The surface this nanobody covers on the crossover junction endodeoxyribonuclease RusA is mostly a set of strands, bordered by a helix and a loop rich in polar residues.

Target sequence: MITLVLPFPPSMNTYWRNLNGRTLLSAKGRRYKSEVIAAVYEQLKKKPKPITDNVAVKVEFYPPNNIRRDMDNYFKALFDSLTTAGVWVDDSQIKRIESDWLNDNKGMVLISICEKAA

Starting nanobody: QVQLQESGGGLVQAGGSLRLSCAASGRISSFLVMGWYRQAPGKERELVATITVYGSTNYADSVRGRFTIARDNAKNTVYLQMNSLNPEDTAVYYCNALMPGGGPFRFIDYWGQGTQVTVSS

In silico complex, binder last:
């Protein structure tokens, strides 16, 4: 089981932008992905070997302020960035998600990842 | 079974500085996040500053640029350097630590008893 503290993700509405009819990462999206890669390496202290088995995840959101937000808008940026960081091979490995939205403005997300035997 | 002990509070004139310390003791796993919250009379408890296990910091807008959080990993201690204090900073300051609990997907917030900071004009 792996536990990671990560920056609070951008909404998927701001993670992507449309430019010349193409969907690309926004500047916020690029910064977030870079921050996640750095945070993963700092916490694992080694080159990650991607998990290849199916996983269960628990995601706890600590929003940076009390602005109203829809929880489901924040998973894609988080999971896409973890895939890029090499934590797992592909988002399709996620078979169970538990999630809570906390009344605590730490401005971060806590993710726990447990491997499930195939 | 984890205990947090704050120190460094007191009375200070406006424009002054204080340094708060919070030492964690007891059975200690790796901290995930440590930080400071405060509660002024008649107000809800609010975040002041946090520091993560990998050193990333976050600050409330009201203290950004004036307060600095730092951690000494060898001592499981976090510090809050408070500069340019004003009367609106008067509050009880609480240390917080987010730590692994007793099982997968379980985490526990620990809280100190608080230390009074009073800023006089």
């Amino acid at each position: 089981m792996i536990t990671l503290v990560l920056p609070f993700p951008p909404s998927m509405n701001t993670y992507w932008r449309n430019l010349n009819g193409r969907t690309l990462l926004s500047a916020k999206g690029r910064r977030y992905k870079s921050e996640v890669i750095a945070a993963v390496y700092e916490q694992l202290k080694k080159k990650p070997k991607p998990i290849t088995d199916n996983v269960a995840v628990k995601v706890e959101f600590y929003p940076p302020n009390n602005i109203r937000r829809d929880m489901d808008n924040y998973f894609k940026a988080l999971f896409d960035s973890l895939t890029t960081a090499g934590v797992w091979v592909d988002d399709s490995q996620i078979k169970r998600i538990e999630s809570d939205w906390l009344n605590d403005n730490k401005g971060m997300v806590l993710i726990s990842i447990c491997e499930k035997a195939a | 079974q984890v205990q947090l002990q704050e120190s460094g509070g007191g009375l200070v004139q406006a424009g002054g500085s204080l340094r708060l310390s919070c030492a964690a003791s007891g059975r200690i796993s790796s901290f995930l996040v440590m930080g400071w919250y405060r509660q002024a009379p008649g107000k809800e408890r609010e975040l002041v500053a946090t520091i993560t296990v990998y050193g990333s910091t976050n600050y409330a807008d009201s203290v950004r640029g004036r307060f600095t959080i730092a951690r000494d990993n060898a001592k499981n201690t976090v510090y809050l350097q408070m500069n340019s204090l004003n009367p609106e900073d008067t509050a009880v300051y609480y240390c917080n630590a987010l730590m692994p609990g007793g099982g997968p997907f379980r985490f526990i917030d620990y809280w100190g008893q608080g230390t009074q900071v009073t800023v006089s004009s």

Numbering runs sequentially along each chain, not by an antibody scheme. Initially, the binder's CDR1 and CDR3 loops lie over the strands, CDR2 reaches the helix, and framework Tyr37 hydrogen-bonds to the target's loop residues Asp104 and Lys106. All structures here are computed, and every outcome is a prediction from the modelled interface rather than a measurement.

## Step 1: position 108

What does Ile108Val do in CDR3? Predicted affinity stays about level, and the starting design remains the running best. Neither side chain holds a steady contact with the target, so the lost methyl group probably matters little.

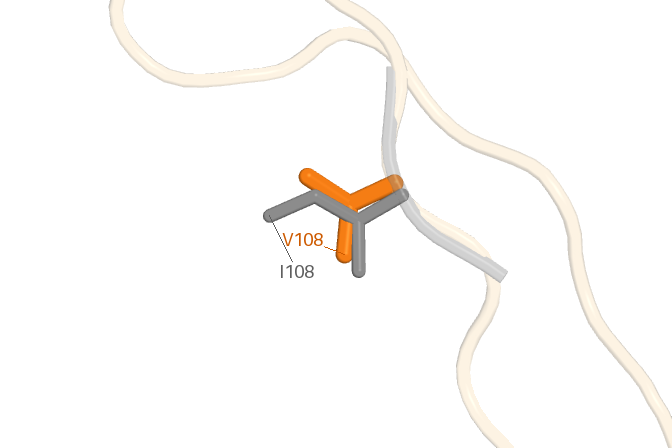
Ile108Val, with the old side chain gray and the new one orange; target residues, blue in close-ups, are too distant to appear. Throughout, dashed lines are the polar contacts of just the one model drawn; the text follows the consensus of the predictions, so the two can differ.

## Step 2: position 54

How does Tyr54Trp fare in CDR2? Predicted affinity falls, and the substitution is dropped. Tryptophan keeps tyrosine's contacts with target Val5, Ala39 and Gln43 and adds Glu42, but binder Leu32 loses target Thr3 and Leu110. The larger ring may nudge CDR1 off the strands.

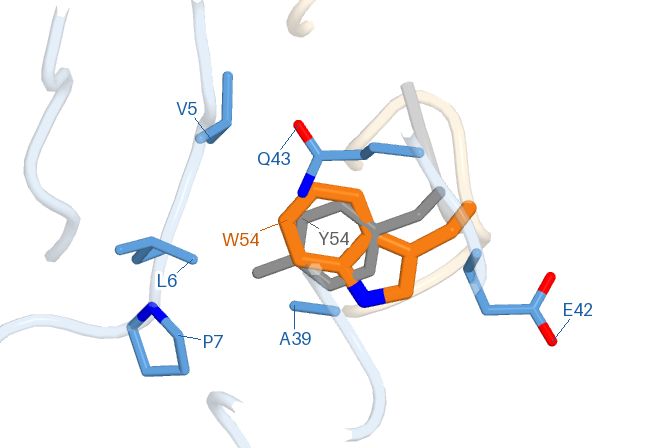
Tyr54Trp beside target Val5, Ala39, Glu42 and Gln43.

## Step 3: position 98

What follows from Leu98Arg in CDR3? Predicted affinity hardly moves, so leucine stays. Where leucine only grazes the target, arginine forms a salt bridge with its Glu60 and a hydrogen bond to its Tyr62. Losses elsewhere may cancel these gains: binder Val33 leaves target Val5, and binder Asn96 loses its hydrogen bond to target Lys106.

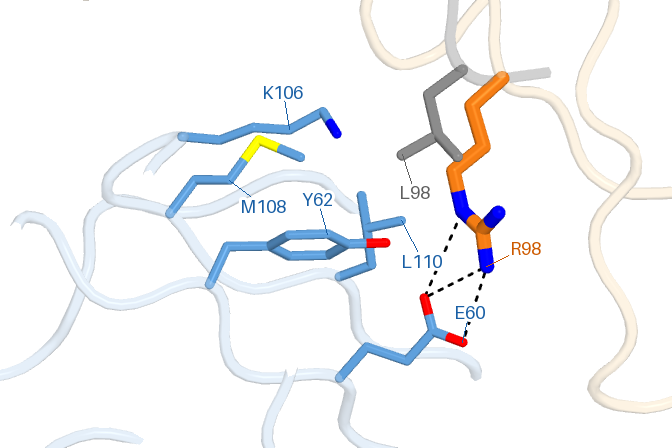
Leu98Arg near target Glu60, Tyr62 and Leu110.

## Step 4: positions 53, 98 and 104

What if Val53Asn in CDR2 joins Leu98Trp and Pro104Leu in CDR3? Predicted affinity falls sharply, and the set is discarded. Previously, valine rests against target Gln43, while leucine and proline only brush the surface. The variant has no reliable pose, so crowding by tryptophan is only a guess.

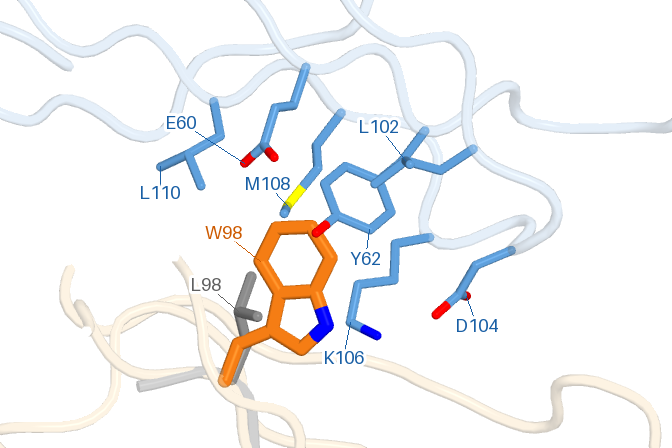
Leu98Trp, overlaid on the earlier pose, near target Glu60, Tyr62, Lys106 and Leu110.

## Step 5: positions 104, 105 and 109

How does CDR3 respond to Pro104Ile, Phe105Tyr and Asp109Phe? A large fall in predicted affinity rules them out. The set alters the ring lying against target Met1, Lys58, Ser112 and Cys114, and removes the aspartate's salt bridge to target Lys106. With no dependable placement for the variant, the cause remains open.

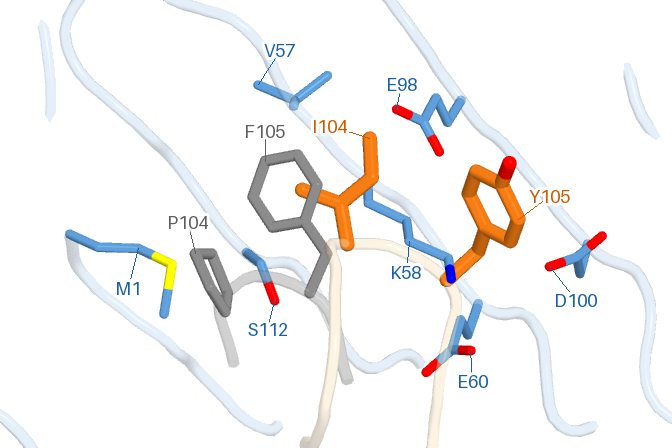
Phe105Tyr and Pro104Ile, overlaid on the earlier pose, near target Met1, Lys58 and Ser112.

## Step 6: position 98

What does Leu98Ile do in CDR3? Predicted affinity rises, making this the running best. Isoleucine sits against target Leu110, which leucine only skims, and binder Pro100 now meets target Thr3. Binder Val33 loses target Val5 and binder Phe105 loses target Met1, but binder Asp109 no longer lies near the like-charged target Asp104. Branching closer to the backbone seems to suit this hydrophobic spot.

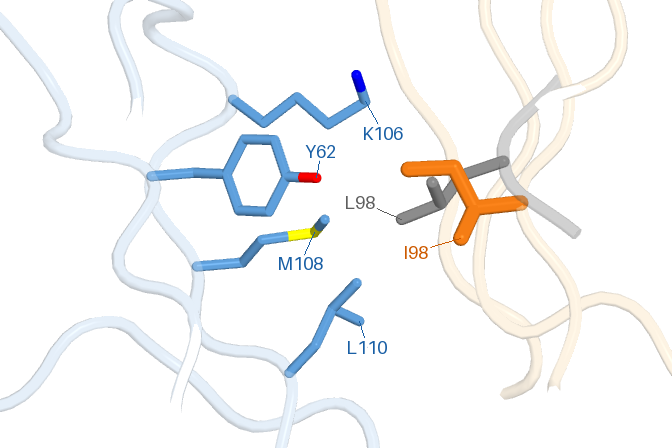
Leu98Ile beside target Tyr62, Met108 and Leu110.

## Step 7: position 106

What happens with Arg106Ser in CDR3? Predicted affinity is essentially unchanged, and arginine is kept. Neither residue engages the target steadily, which may be why the charge counts for little.

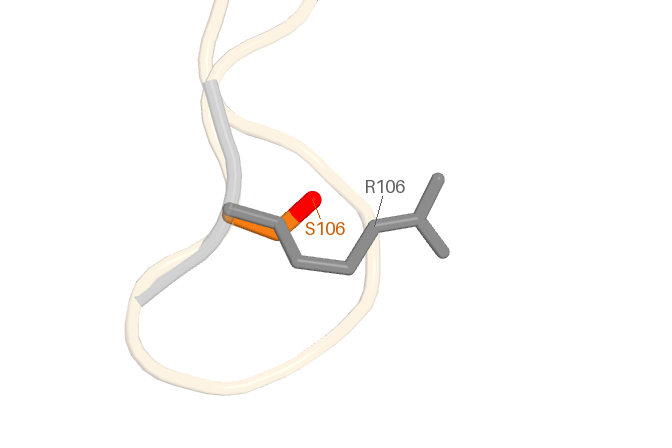
Arg106Ser, with no target residue near enough to draw.

## Step 8: positions 58, 96 and 105

Where do Asn58Met in CDR2 and Asn96Glu and Phe105Gln in CDR3 lead? Predicted affinity falls steeply, leaving the running best in place. Both asparagines hydrogen-bond to target Lys106, and the phenylalanine covers a patch including target Ala56, Val57 and Cys114. Replacing all three may remove too many anchors, though the variant's pose is too uncertain to tell.

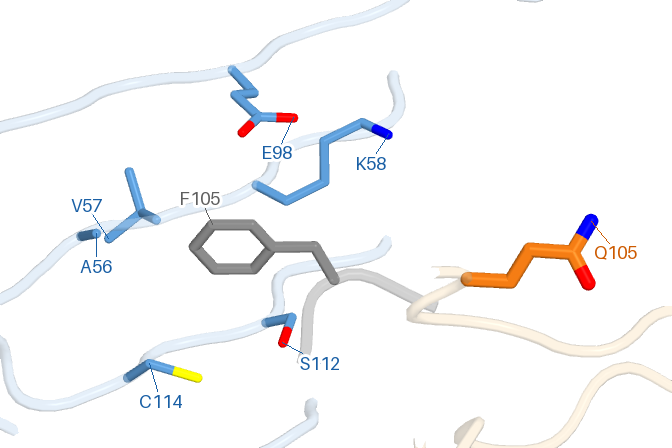
Phe105Gln, overlaid on the earlier pose, near target Ala56, Val57, Lys58 and Cys114.

## Step 9: positions 30, 53 and 103

What comes of Ser30Asn, Val53Asn and Gly103Tyr, one in each CDR? Predicted affinity rises, and all three carry forward. Asn53 touches target Gln43 just as valine does, binder Asn30 and Tyr103 make no lasting contact, and binder Leu32 loses target Thr3. These contacts do not explain the gain.

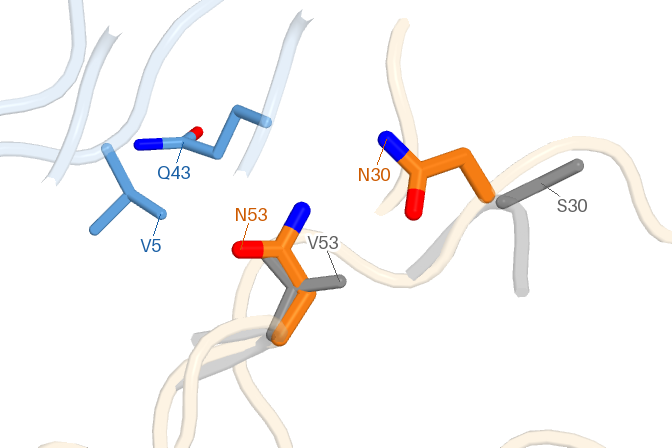
Val53Asn and Ser30Asn, with target Val5 and Gln43.

## Step 10: positions 53, 54 and 100

How do Asn53Ile and Tyr54Met in CDR2 fare with Pro100Gln in CDR3? Predicted affinity falls a long way, and none is kept. Isoleucine still meets target Gln43, and glutamine adds a hydrogen bond to target Thr3. Methionine, however, holds the helix while losing target Val5, suggesting that tyrosine's span from helix to strand matters.

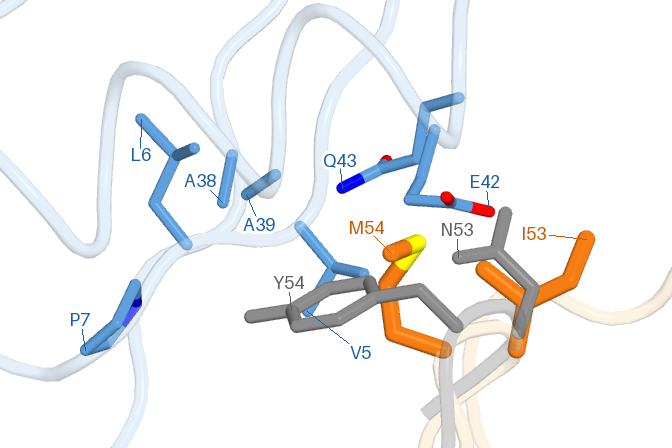
Tyr54Met and Asn53Ile near target Val5, Ala39, Glu42 and Gln43.

## Step 11: positions 32, 54 and 107

What about Leu32Ile, Tyr54Ile and Phe107Leu, again one per CDR? The set is rejected, with a sharp fall in predicted affinity. Both isoleucines lose target Val5. The leucine keeps only target Leu110, whereas phenylalanine also reaches Thr3, Glu60, Ile111 and Ser112. New backbone hydrogen bonds elsewhere apparently cannot offset the thinner cover of the strands.

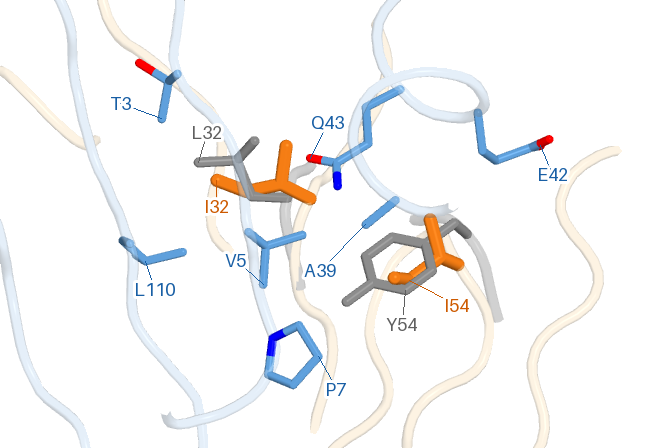
Tyr54Ile and Leu32Ile near target Val5, Ala39, Gln43 and Leu110.

## Step 12: positions 103, 104 and 105

What do Tyr103Asn, Pro104Ser and Phe105Met do in CDR3? Predicted affinity rises, giving a new running best. Methionine keeps phenylalanine's contacts with target Ala56, Val57, Lys58 and Cys114, adds Met1 and Ser112, and hydrogen-bonds to Ser112 through its backbone. Binder Asn103 and Ser104 contribute little contact. A flexible side chain may settle better here, though removing proline could also free the loop.

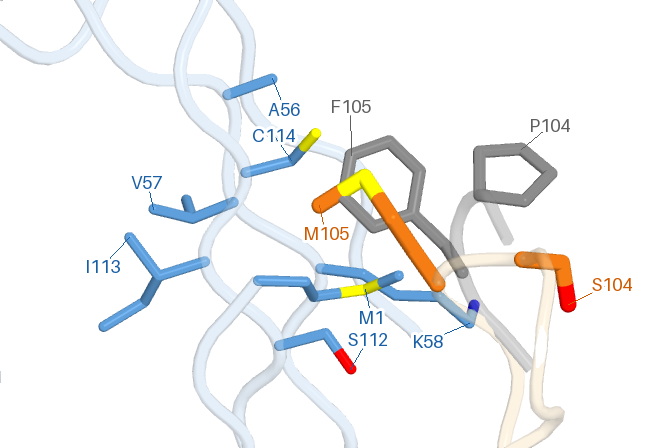
Phe105Met and Pro104Ser near target Met1, Ala56, Lys58, Ser112 and Cys114.

## Step 13: positions 98, 101 and 105

What results from Ile98Leu, Gly101Ala and Met105Phe in CDR3? Predicted affinity falls, so the running best stands. Leucine touches target Lys106 as well as Leu110, and alanine, like glycine, makes no steady contact. Phenylalanine gives up target Ala56 and Val57, its backbone bond shifts from target Ser112 to Lys58, and binder Pro100 leaves target Thr3. The loop may be seated less well.

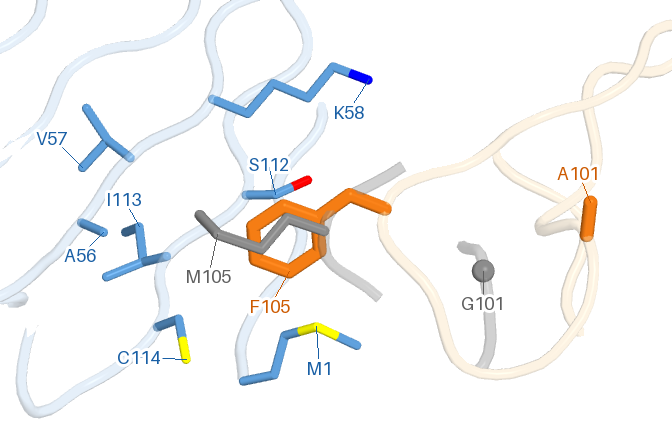
Met105Phe and Gly101Ala, with target Ala56, Val57, Lys58 and Ser112.

## Step 14: positions 32, 107 and 109

How does Leu32Tyr in CDR1 combine with Phe107His and Asp109Asn in CDR3? Predicted affinity falls heavily, and the set is dropped. Tyrosine adds target Thr3, and position 109 has little contact either way. Histidine hydrogen-bonds to target Ser112 but loses Glu60 and Ile111, so a smaller, more polar ring may cover the strands poorly.

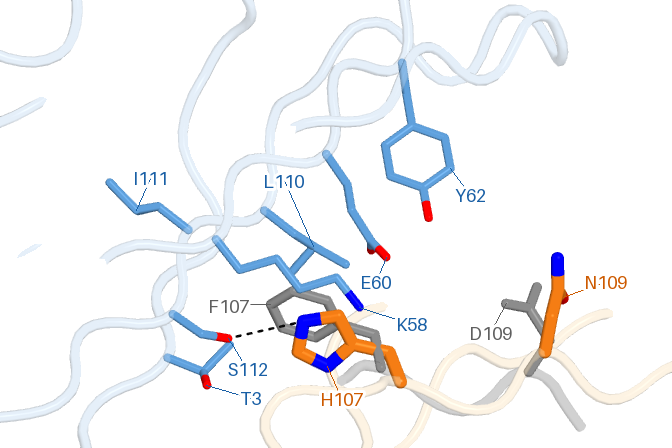
Phe107His and Asp109Asn near target Thr3, Glu60, Leu110 and Ser112.

## Step 15: positions 98, 103 and 105

What happens when CDR3 takes Ile98Arg, Asn103Gly and Met105Phe? The fall in predicted affinity is large, and none is retained. The binder adopts a different pose. Arginine leaves target Leu110 and pairs with Glu60, but sits near the like-charged Lys58. Phenylalanine slides toward target Glu115 and Lys116. What drives the shift is unclear.

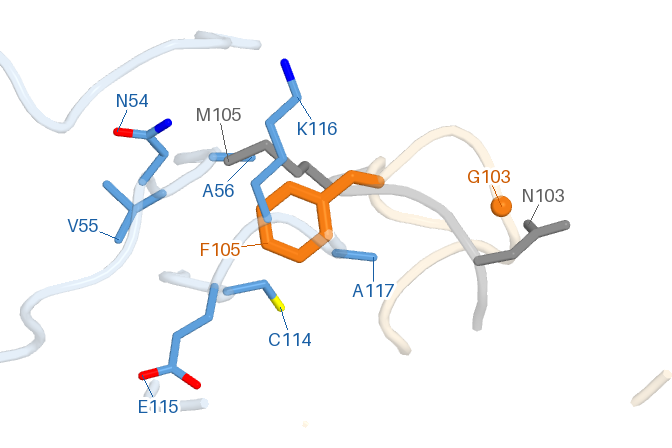
Met105Phe and Asn103Gly, with the old binder overlaid on the new pose, near target Ala56, Cys114, Glu115 and Lys116.

## Step 16: positions 53, 58 and 105

What do Asn53Val and Asn58Tyr in CDR2 bring alongside Met105Phe in CDR3? Predicted affinity falls sharply, and the running best holds. Valine keeps target Gln43, while phenylalanine loses target Met1 and the backbone bond to Ser112. Tyrosine trades hydrogen bonds to the backbone of target Asn105 and Lys106 for one to Pro64, and binder Asn96 releases target Lys106. A looser hold on that loop may contribute.

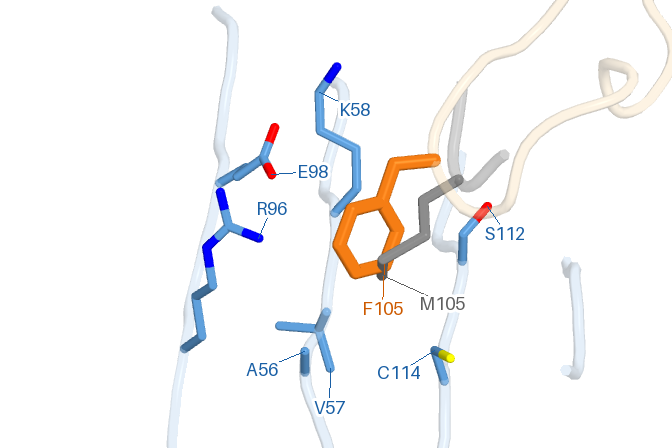
Met105Phe among target Ala56, Val57, Lys58, Ser112 and Cys114.

## Step 17: positions 54, 104 and 105

Where does Tyr54Val in CDR2 lead with Ser104Phe and Met105Asp in CDR3? Predicted affinity falls steeply, and the set is discarded. Valine loses target Val5 and Ala39. Phenylalanine takes over most of methionine's patch, while aspartate lies near target Glu98, where the two negative charges probably repel.

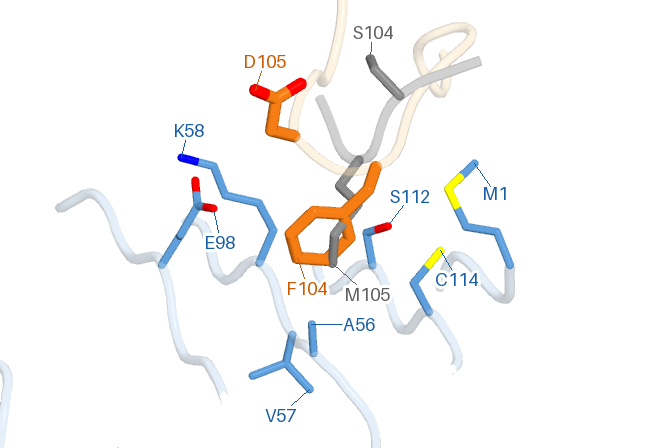
Met105Asp and Ser104Phe near target Ala56, Lys58, Glu98 and Cys114.

## What this target asks of a binder

The best design overall comes from step 12, with predicted affinity far above the start. It carries Ser30Asn, Val53Asn, Leu98Ile, Gly103Asn, Pro104Ser and Phe105Met.

Final nanobody: QVQLQESGGGLVQAGGSLRLSCAASGRISNFLVMGWYRQAPGKERELVATITNYGSTNYADSVRGRFTIARDNAKNTVYLQMNSLNPEDTAVYYCNAIMPGGNSMRFIDYWGQGTQVTVSS

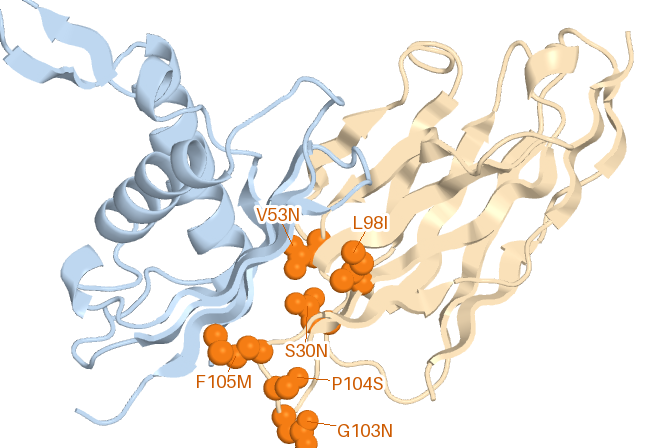
The final complex, with the target pale blue, the binder pale orange and side chains that differ from the start as orange spheres.

The predictions favor hydrophobic cover of the target's strands: binder Leu32 on Val5 and Leu110, binder Ile98 on Leu110, binder Phe107 across Thr3, Glu60 and Leu110, and binder Met105 on the patch around Ala56 and Cys114. Binder Tyr54 links the strands to the helix, while binder Tyr37, Asn58 and Asn96 supply hydrogen bonds to the target loop around Lys106.

They weigh against tryptophan or non-aromatic residues at binder position 54, smaller side chains at 107, and polar or acidic ones at 105. Apart from Leu98Ile and Tyr54Trp, these preferences are inferred from contacts and combined substitutions. Arginine at binder position 98 brings no predicted gain despite its salt bridge, and the substitutions at 106 and 108, away from the interface, make little difference.